Antibody Fv designs against holo-[acyl-carrier-protein] synthase

Target, holo-[acyl-carrier-protein] synthase from unclassified Bacillota: MIGVDIIKISRVYNLQDDFPERILSSDEYKRYLSFEDEENKARFLATRWASKEAYVKASGNKTIDFRKISVMSDESGRPHLYVNGKECGEVSLSHDGYAIAVVLIKE

Starting Fv: VH: QVQLQQPGAELVKPGASVKLSCKASGYAFTNHGINWVKQRPGQGLEWIGNVRHSPSGKNYNEKFKNKATLTVDTSSSTAYMQLSSLTSDDSAFYYCVRRLLEEGYYWGQGTLVTVSA VL: EIVMTQAAPSVPVTPGESVSISCRSSKSQNPRLDNGHSNWFLQRPGQSPQLLIYRDSDRASGVPDRFSGSGSETAFTLRTSRVEAEDVGVYYCMQSDMTGFTFGSGTKLELK

A model of the two together, with the target as the first chain:
Amino acid sequence: MIGVDIIKISRVYNLQDDFPERILSSDEYKRYLSFEDEENKARFLATRWASKEAYVKASGNKTIDFRKISVMSDESGRPHLYVNGKECGEVSLSHDGYAIAVVLIKE
Amino acid sequence: QVQLQQPGAELVKPGASVKLSCKASGYAFTNHGINWVKQRPGQGLEWIGNVRHSPSGKNYNEKFKNKATLTVDTSSSTAYMQLSSLTSDDSAFYYCVRRLLEEGYYWGQGTLVTVSA
Amino acid sequence: EIVMTQAAPSVPVTPGESVSISCRSSKSQNPRLDNGHSNWFLQRPGQSPQLLIYRDSDRASGVPDRFSGSGSETAFTLRTSRVEAEDVGVYYCMQSDMTGFTFGSGTKLELK
Repeated sequence: MIGVDIIKISRVYNLQDDFPERILSSDEYKRYLSFEDEENKARFLATRWASKEAYVKASGNKTIDFRKISVMSDESGRPHLYVNGKECGEVSLSHDGYAIAVVLIKE
Repeated sequence: QVQLQQPGAELVKPGASVKLSCKASGYAFTNHGINWVKQRPGQGLEWIGNVRHSPSGKNYNEKFKNKATLTVDTSSSTAYMQLSSLTSDDSAFYYCVRRLLEEGYYWGQGTLVTVSA
Repeated sequence: EIVMTQAAPSVPVTPGESVSISCRSSKSQNPRLDNGHSNWFLQRPGQSPQLLIYRDSDRASGVPDRFSGSGSETAFTLRTSRVEAEDVGVYYCMQSDMTGFTFGSGTKLELK
């Protein structure tokens, strides 16, 4: 199953102050806080938000807590999708004013 | 321990502006926002808006977007709310409120603003 | 626009009674975003609001275990067993979502 989602990056500036804590896994949140500039923070948040929405579309799991989903890059910069600590499917990210994420889950 | 310090009272004249302060301690101020809440004496609670530093953002209740201006000063760990063009309807307690997702909500003691000729 | 409704503006009680206070939201929860949970505050006379319950059922630090919260979707309940004199005040429910806070109108708990 394949899922796709797109998020306008500027939307993250108009959300509640605790939104990153509501949706990011602990590993993602540590990475998020490590960015020094707002553009990188906003982009990271928007791409991870889009990834988790794409996962919902691909998996059909509409009630999963987004903090149980982790999208982290390896040393080569390639993103990997983890759900409840276990690598799941494939994910690809892109951005240019918008963040887009594609998730593929094999059955 | 999280603490939000607010001055106890402000007496102001109609048509003036007032800038209310909320000094935070006991947490990492720059990664969390401050919410503001209005309560007229004997009445309910109204959310005004929130403000945070990183990423920089402000979010207002539509009712208050032309009345209140929210700012932060990270060097002093202080959030501010300026109320403009004051009328008697603005006489109220004003609270700052911090949310911590895993711990809930912390309230300041409130500032009583009295608009009197 | 979210609307939080507390149908009862006051509830008279006798010390030692059990009481429930209800709250209803016009917007359902979104568990994916950890969003739309009910929160409960007590405002005693002359004081700022004090958190009792957050995320529907989690008791805040220092709150006696006679307070409990329950509910889901759009219907929420605060219960207190064995009411004490210090429990007098106005109880507010609140729902937080991606855009802000919405408070109920309040329910005053009064001794009779």

The site combines a polar loop at Gln16, Asp17 and Asp18, a hydrophobic patch around Phe19, Trp49 and Phe66, and the charged residues Arg22, Glu53 and Arg67. Binder residues carry H: or L: for the heavy or light chain, target residues have no prefix, and numbering is sequential along each chain. Structures and outcomes alike are computed, with no experimental confirmation.

In silico, H:R99K/H:L101G/L:P31Y should lower affinity relative to the starting design. Originally, H:Arg99 forms a salt bridge with Asp18, H:Leu101 rests against Glu21 and Arg22, and L:Pro31 meets Thr63. The variant cannot be placed reliably, so no single substitution takes the blame.

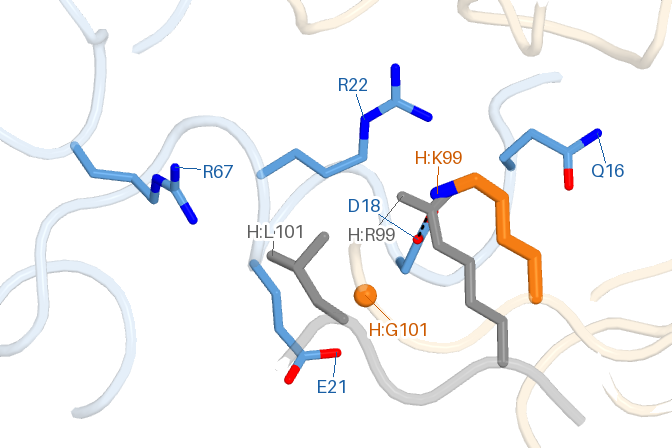
H:R99K/H:L101G near Asp18, Glu21 and Arg22, with old side chains gray, new ones orange and target residues blue. The close-ups each come from a single predicted structure, whose polar contacts are dashed; the text goes by what most predictions agree on, which may be fewer bonds.

The H:N31Y/H:N35S/H:L101I mutant is expected to bind less avidly than the running best. Both asparagines only graze the target, near Asp17, while H:Leu101 lies against Glu21 and Arg22. With no dependable model of the new complex, the cause stays open.

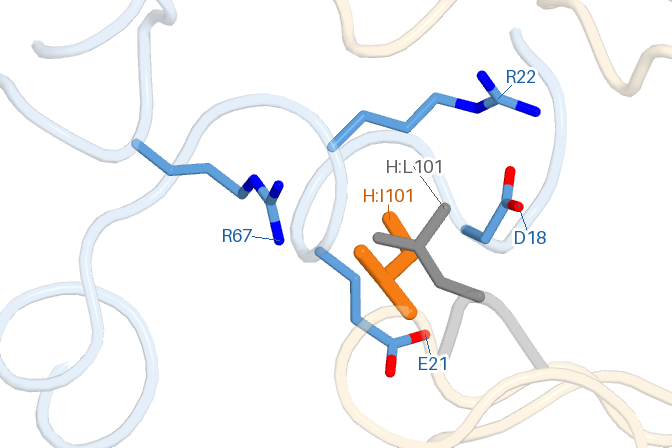
H:L101I beside Asp18, Glu21, Arg22 and Arg67.

According to the prediction, H:R52Y/L:S96D/L:G100Q binds worse than the running best. H:Arg52 had hydrogen-bonded to the backbone of Val12 and Leu15, and L:Ser96 to Arg22, while L:Gly100 skirted Gln16. The new arrangement is uncertain, though lost hydrogen bonds or crowding at the former glycine could contribute.

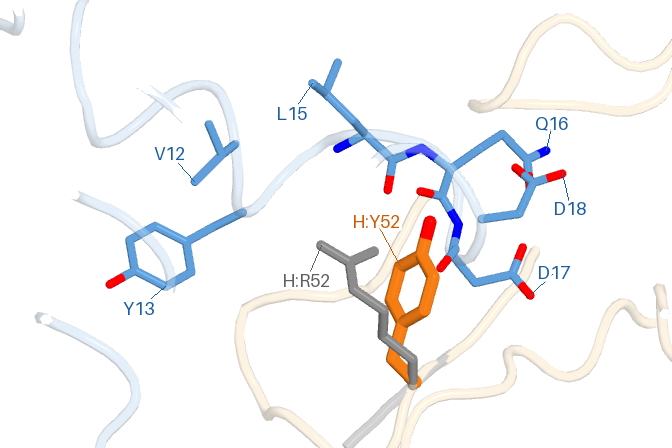
H:R52Y laid onto the earlier design's pose, near Val12, Leu15 and Asp17.

The sequence containing L:R32F is predicted to bind more loosely. L:Arg32 pairs with Glu53, lies along Val56, Lys62, Thr63 and Phe66, and hydrogen-bonds to the backbone of Lys62 and Phe66. Phenylalanine yields no trustworthy placement, and a rigid, nonpolar ring may suit this partly polar surface poorly.

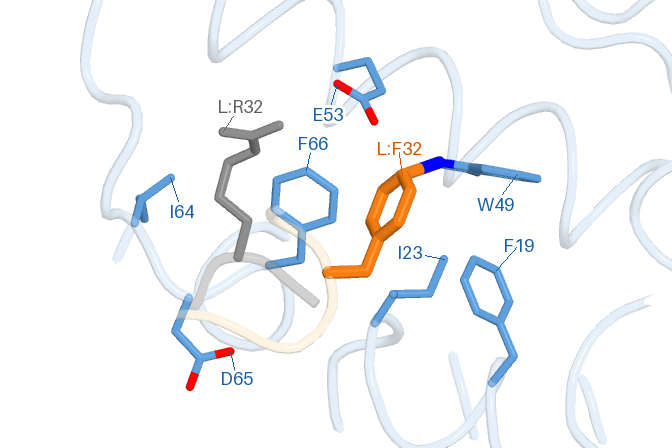
L:R32F among Phe19, Trp49, Glu53 and Phe66.

For L:L33I, the computed verdict is neutral. Isoleucine keeps leucine's contact with Phe66 and adds Ile23, while backbone hydrogen bonds elsewhere are lost to Gln16 and Asp17 and gained to Arg22. The patch seems to tolerate either aliphatic shape, and the substitution is not kept.

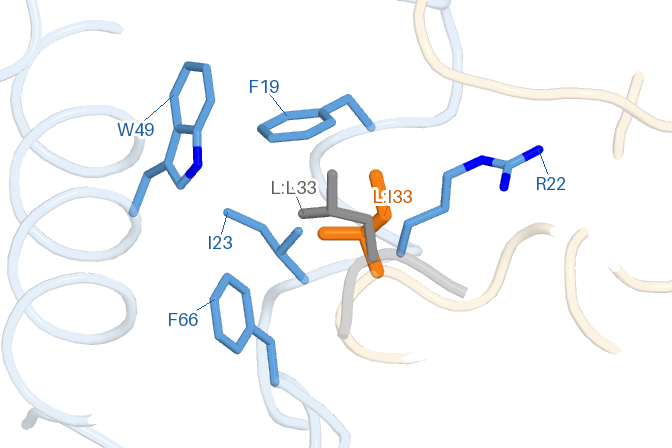
L:L33I beside Phe19, Ile23, Trp49 and Phe66.

In silico, H:H53R/H:N59H/H:L101Y should reduce affinity. H:His53 and H:Asn59 had only glancing contact with Glu38 and Asn14, respectively, whereas H:Leu101 sat against Glu21 and Arg22. Every replacement is larger, but the modelled complex is too uncertain to show whether bulk is the problem.

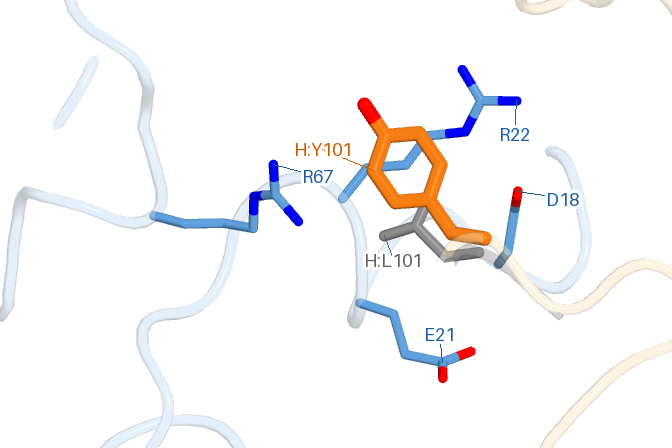
H:L101Y laid onto the earlier design's pose, near Glu21, Arg22 and Arg67.

The H:S54Y mutant is predicted to bind less avidly than the running best. The serine hydrogen-bonds to Lys41, and the tyrosine variant has no reliable binding geometry. Tyrosine also carries a hydroxyl, but perhaps too far from the backbone to do the same job.

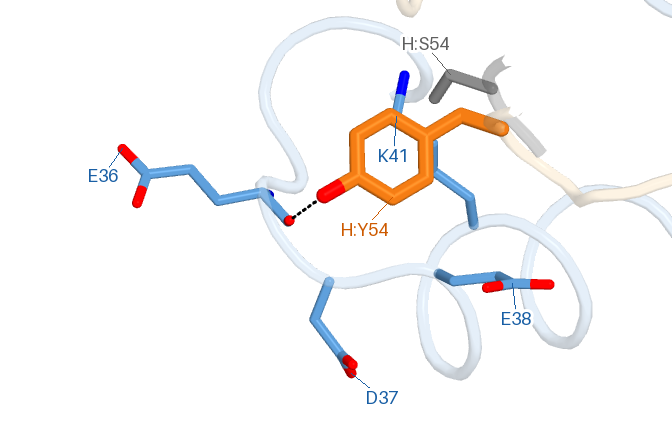
H:S54Y beside Glu36, Asp37, Glu38 and Lys41.

According to the prediction, L:S96E/L:G100A binds worse than the running best. It replaces the serine bonded to Arg22 and the glycine bordering Gln16, leaving the new contacts unresolved. Both designs with an acid at L:96 fare poorly despite the nearby arginine, but both also replace L:Gly100, so the causes cannot be separated.

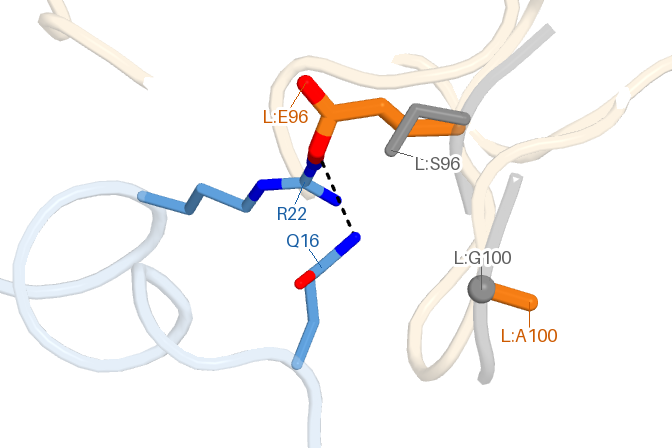
L:S96E/L:G100A beside Gln16 and Arg22.

The sequence containing L:N35L is predicted to bind more tightly and becomes the running best. Asparagine's hydrogen bond to Arg22 gives way to leucine packing against the same residue, plausibly because arginine offers considerable nonpolar surface. Elsewhere, H:Asn35 gains a hydrogen bond to Asp17 as H:Gly33 loses its own, and H:Asn59 bonds to the Leu15 backbone.

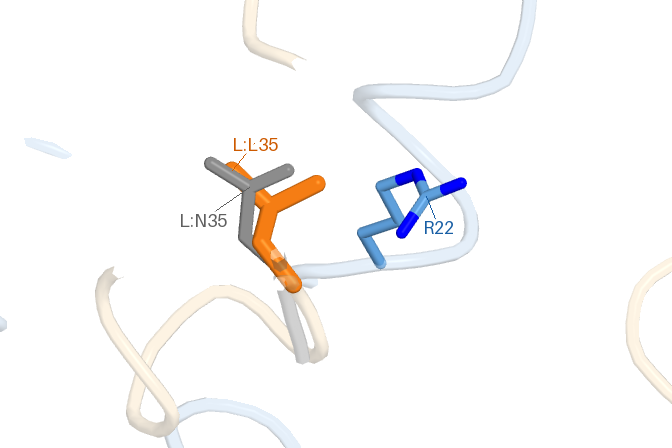
L:N35L beside Arg22.

For L:L33Y, the computed verdict is a gain, and it is carried forward. Leucine touched Phe19 and Phe66 in the running best. Tyrosine keeps both, reaches Ile23 and Trp49, and hydrogen-bonds to Trp49 and Glu53. Its ring appears to fill the hydrophobic patch while its hydroxyl finds polar partners, outweighing some lost packing by L:Arg32.

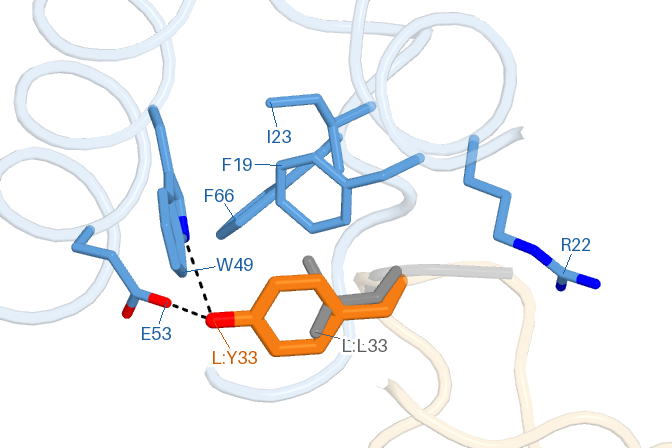
L:L33Y among Phe19, Ile23, Trp49, Glu53 and Phe66.

In silico, H:G57V/L:S96V/L:M98E should raise affinity, and all three substitutions are kept. H:Val57 rests against Asp17, where glycine only brushed Tyr13. L:Val96 gives up serine's hydrogen bonds to Gln16 and Arg22. L:Glu98 retains methionine's backbone bond to Gln16 and its contact with Phe19, exchanging Trp49 for Leu15. Added packing at H:57 may help, but this design does not isolate it.

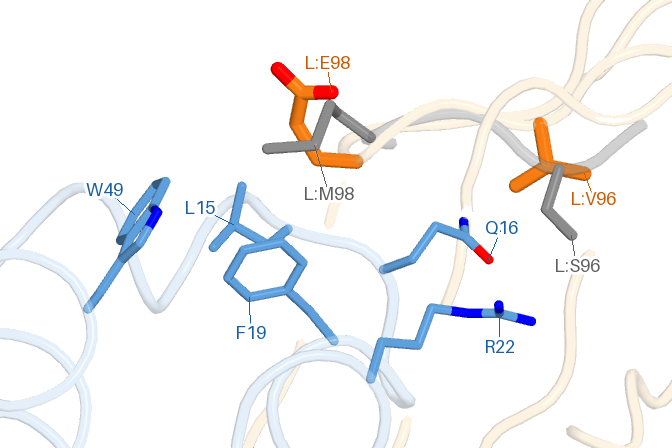
L:M98E/L:S96V near Leu15, Gln16, Phe19, Arg22 and Trp49.

The L:Y33S/L:D34P mutant is expected to bind far less avidly than the running best. It removes both the ring in the hydrophobic patch and the salt bridge to Arg67, and no credible placement emerges. Proline may also distort the loop, and either substitution could account for the loss.

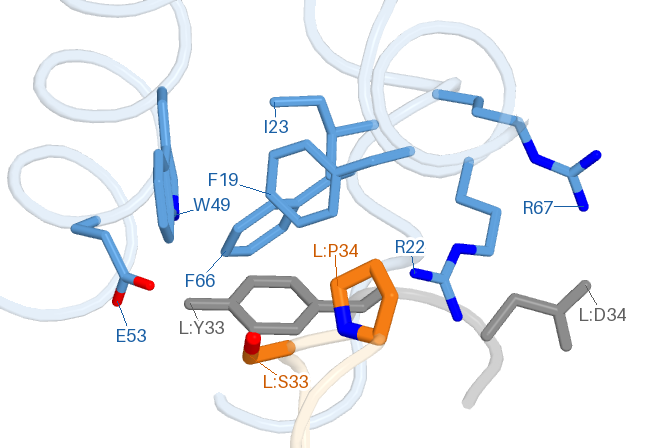
L:Y33S/L:D34P near Phe19, Trp49, Phe66 and Arg67.

According to the prediction, L:R32Q binds about as well as the running best, which keeps its arginine. Glutamine loses the Glu53 salt bridge and the contacts with Val56 and Thr63, but preserves packing and backbone hydrogen bonds with Lys62 and Phe66. The positive charge therefore seems dispensable.

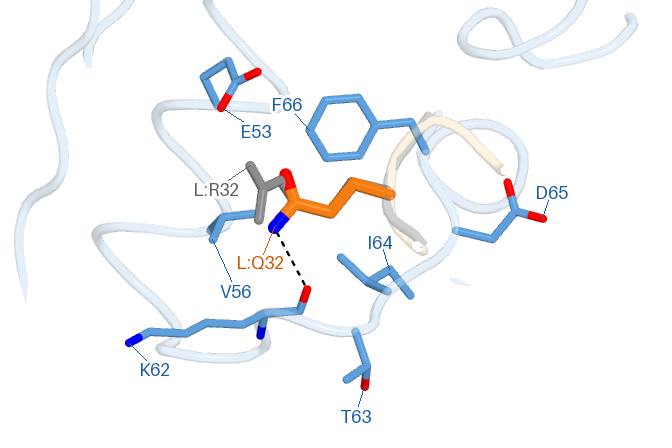
L:R32Q beside Glu53, Val56, Lys62 and Phe66.

The sequence containing L:R32T is predicted to bind far more loosely. Its geometry is too uncertain to say which of arginine's contacts survive. Taken with glutamine and phenylalanine, it suggests that reaching Lys62 takes a long, flexible, polar side chain, which short, branched threonine cannot supply.

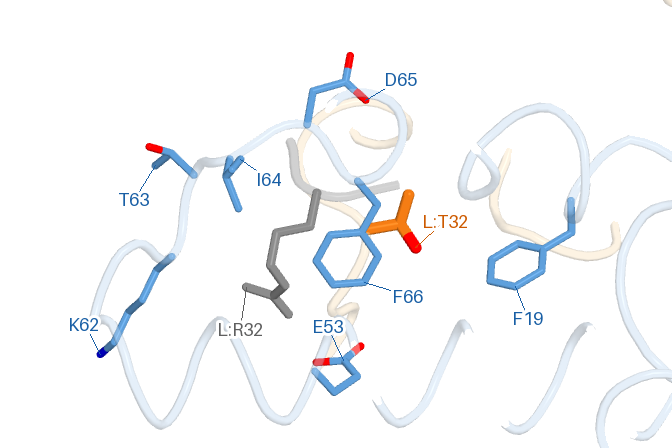
L:R32T laid onto the earlier design's pose, near Glu53, Lys62 and Phe66.

For H:V57N, the computed verdict is a large loss. Asparagine trades valine's packing against Asp17 for a hydrogen bond to the Leu15 backbone. H:Asn50 also loses contacts with Gln16 and Asp17, and L:Glu98 with Leu15. Nonpolar bulk here may support the neighbouring interface in a way the new bond cannot.

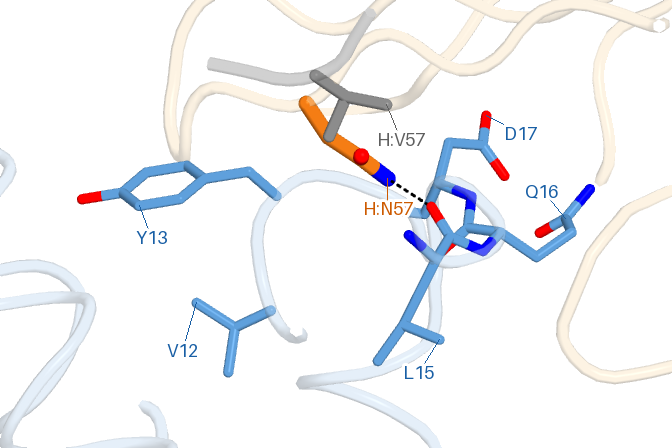
H:V57N near Tyr13, Leu15, Gln16 and Asp17.

In silico, H:G33S/H:L101G should raise affinity, and the pair is kept. Serine retains glycine's backbone hydrogen bond to Asp17 and adds a side-chain bond, while H:Arg52 gains a salt bridge to the same residue. H:Gly101 gives up leucine's packing against Arg22 and only skims Asp18, and some heavy-chain contacts with Gln16 disappear. Fuller engagement of Asp17 is a plausible explanation, but neither substitution is tested alone, and H:L101G also appears in an earlier losing design.

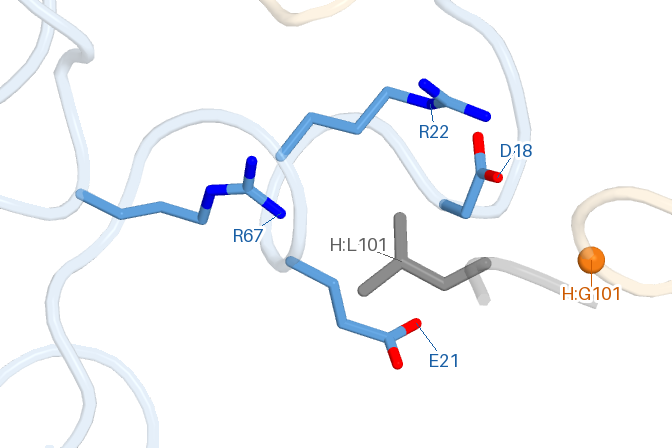
H:L101G beside Asp18, Glu21, Arg22 and Arg67.

The L:D34N mutant is expected to bind far less avidly than the running best. Aspartate's salt bridge and packing with Arg67 give way to hydrogen bonds with Arg67, Asp65 and the Arg22 backbone, and H:Glu102 loses its salt bridge to Arg22. Since aspartate and asparagine are nearly the same size, the missing charge is the likely cause.

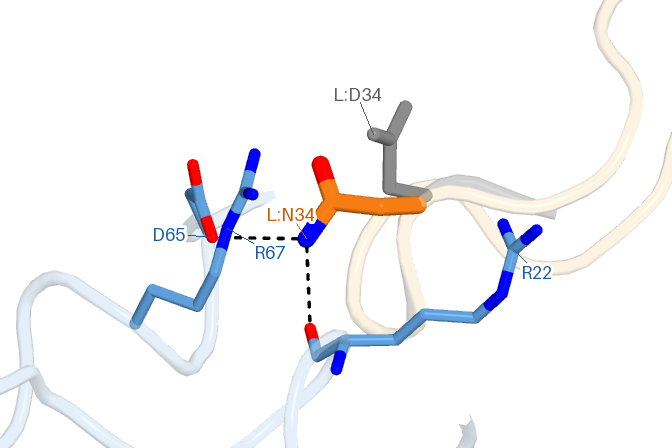
L:D34N beside Arg22, Asp65 and Arg67.

The best design overall carries H:G33S/H:G57V/H:L101G and L:L33Y/L:N35L/L:S96V/L:M98E. It is predicted to bind far better than the start, with a confidently modelled interface.

Final Fv: VH: QVQLQQPGAELVKPGASVKLSCKASGYAFTNHSINWVKQRPGQGLEWIGNVRHSPSVKNYNEKFKNKATLTVDTSSSTAYMQLSSLTSDDSAFYYCVRRLGEEGYYWGQGTLVTVSA VL: EIVMTQAAPSVPVTPGESVSISCRSSKSQNPRYDLGHSNWFLQRPGQSPQLLIYRDSDRASGVPDRFSGSGSETAFTLRTSRVEAEDVGVYYCMQVDETGFTFGSGTKLELK

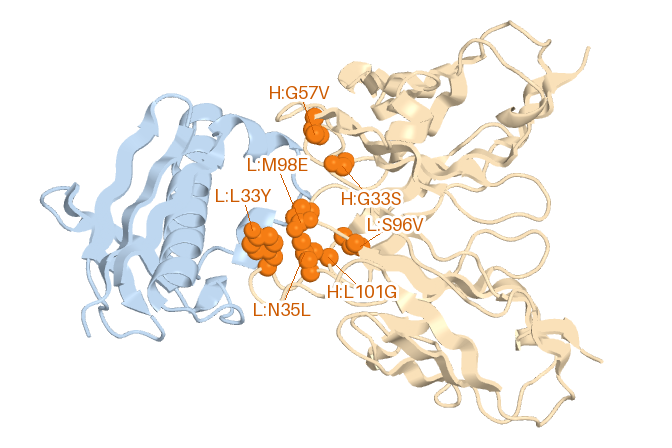
The whole final complex, with the target pale blue, the binder pale orange and side chains that differ from the start as orange spheres.

The predictions favor an interface anchored by the first light-chain CDR. L:32 suits a long, flexible, polar residue, either arginine or glutamine, against Lys62 and Phe66. L:33 does best with tyrosine, which covers Phe19, Ile23, Trp49 and Phe66 and bonds to Trp49 and Glu53. L:34 wants a negative charge facing Arg67, and L:35 a hydrophobic side chain against Phe19 and Arg22.

On the heavy chain, they favor valine at H:57, which lies against Tyr13 and Asn14 in the final model, and serine over tyrosine at H:54. Polar partners for Asp17 at H:33 and H:52 also look useful, though that evidence comes only from combined substitutions, as it does for H:Gly101, L:Val96 and L:Glu98.

The predictions argue against phenylalanine or threonine at L:32, against asparagine at L:34 or H:57, and, less conclusively, against pairing an acid at L:96 with replacement of L:Gly100. At this site, they do not reward a new hydrogen bond that costs the Arg67 salt bridge or the nonpolar packing at H:57.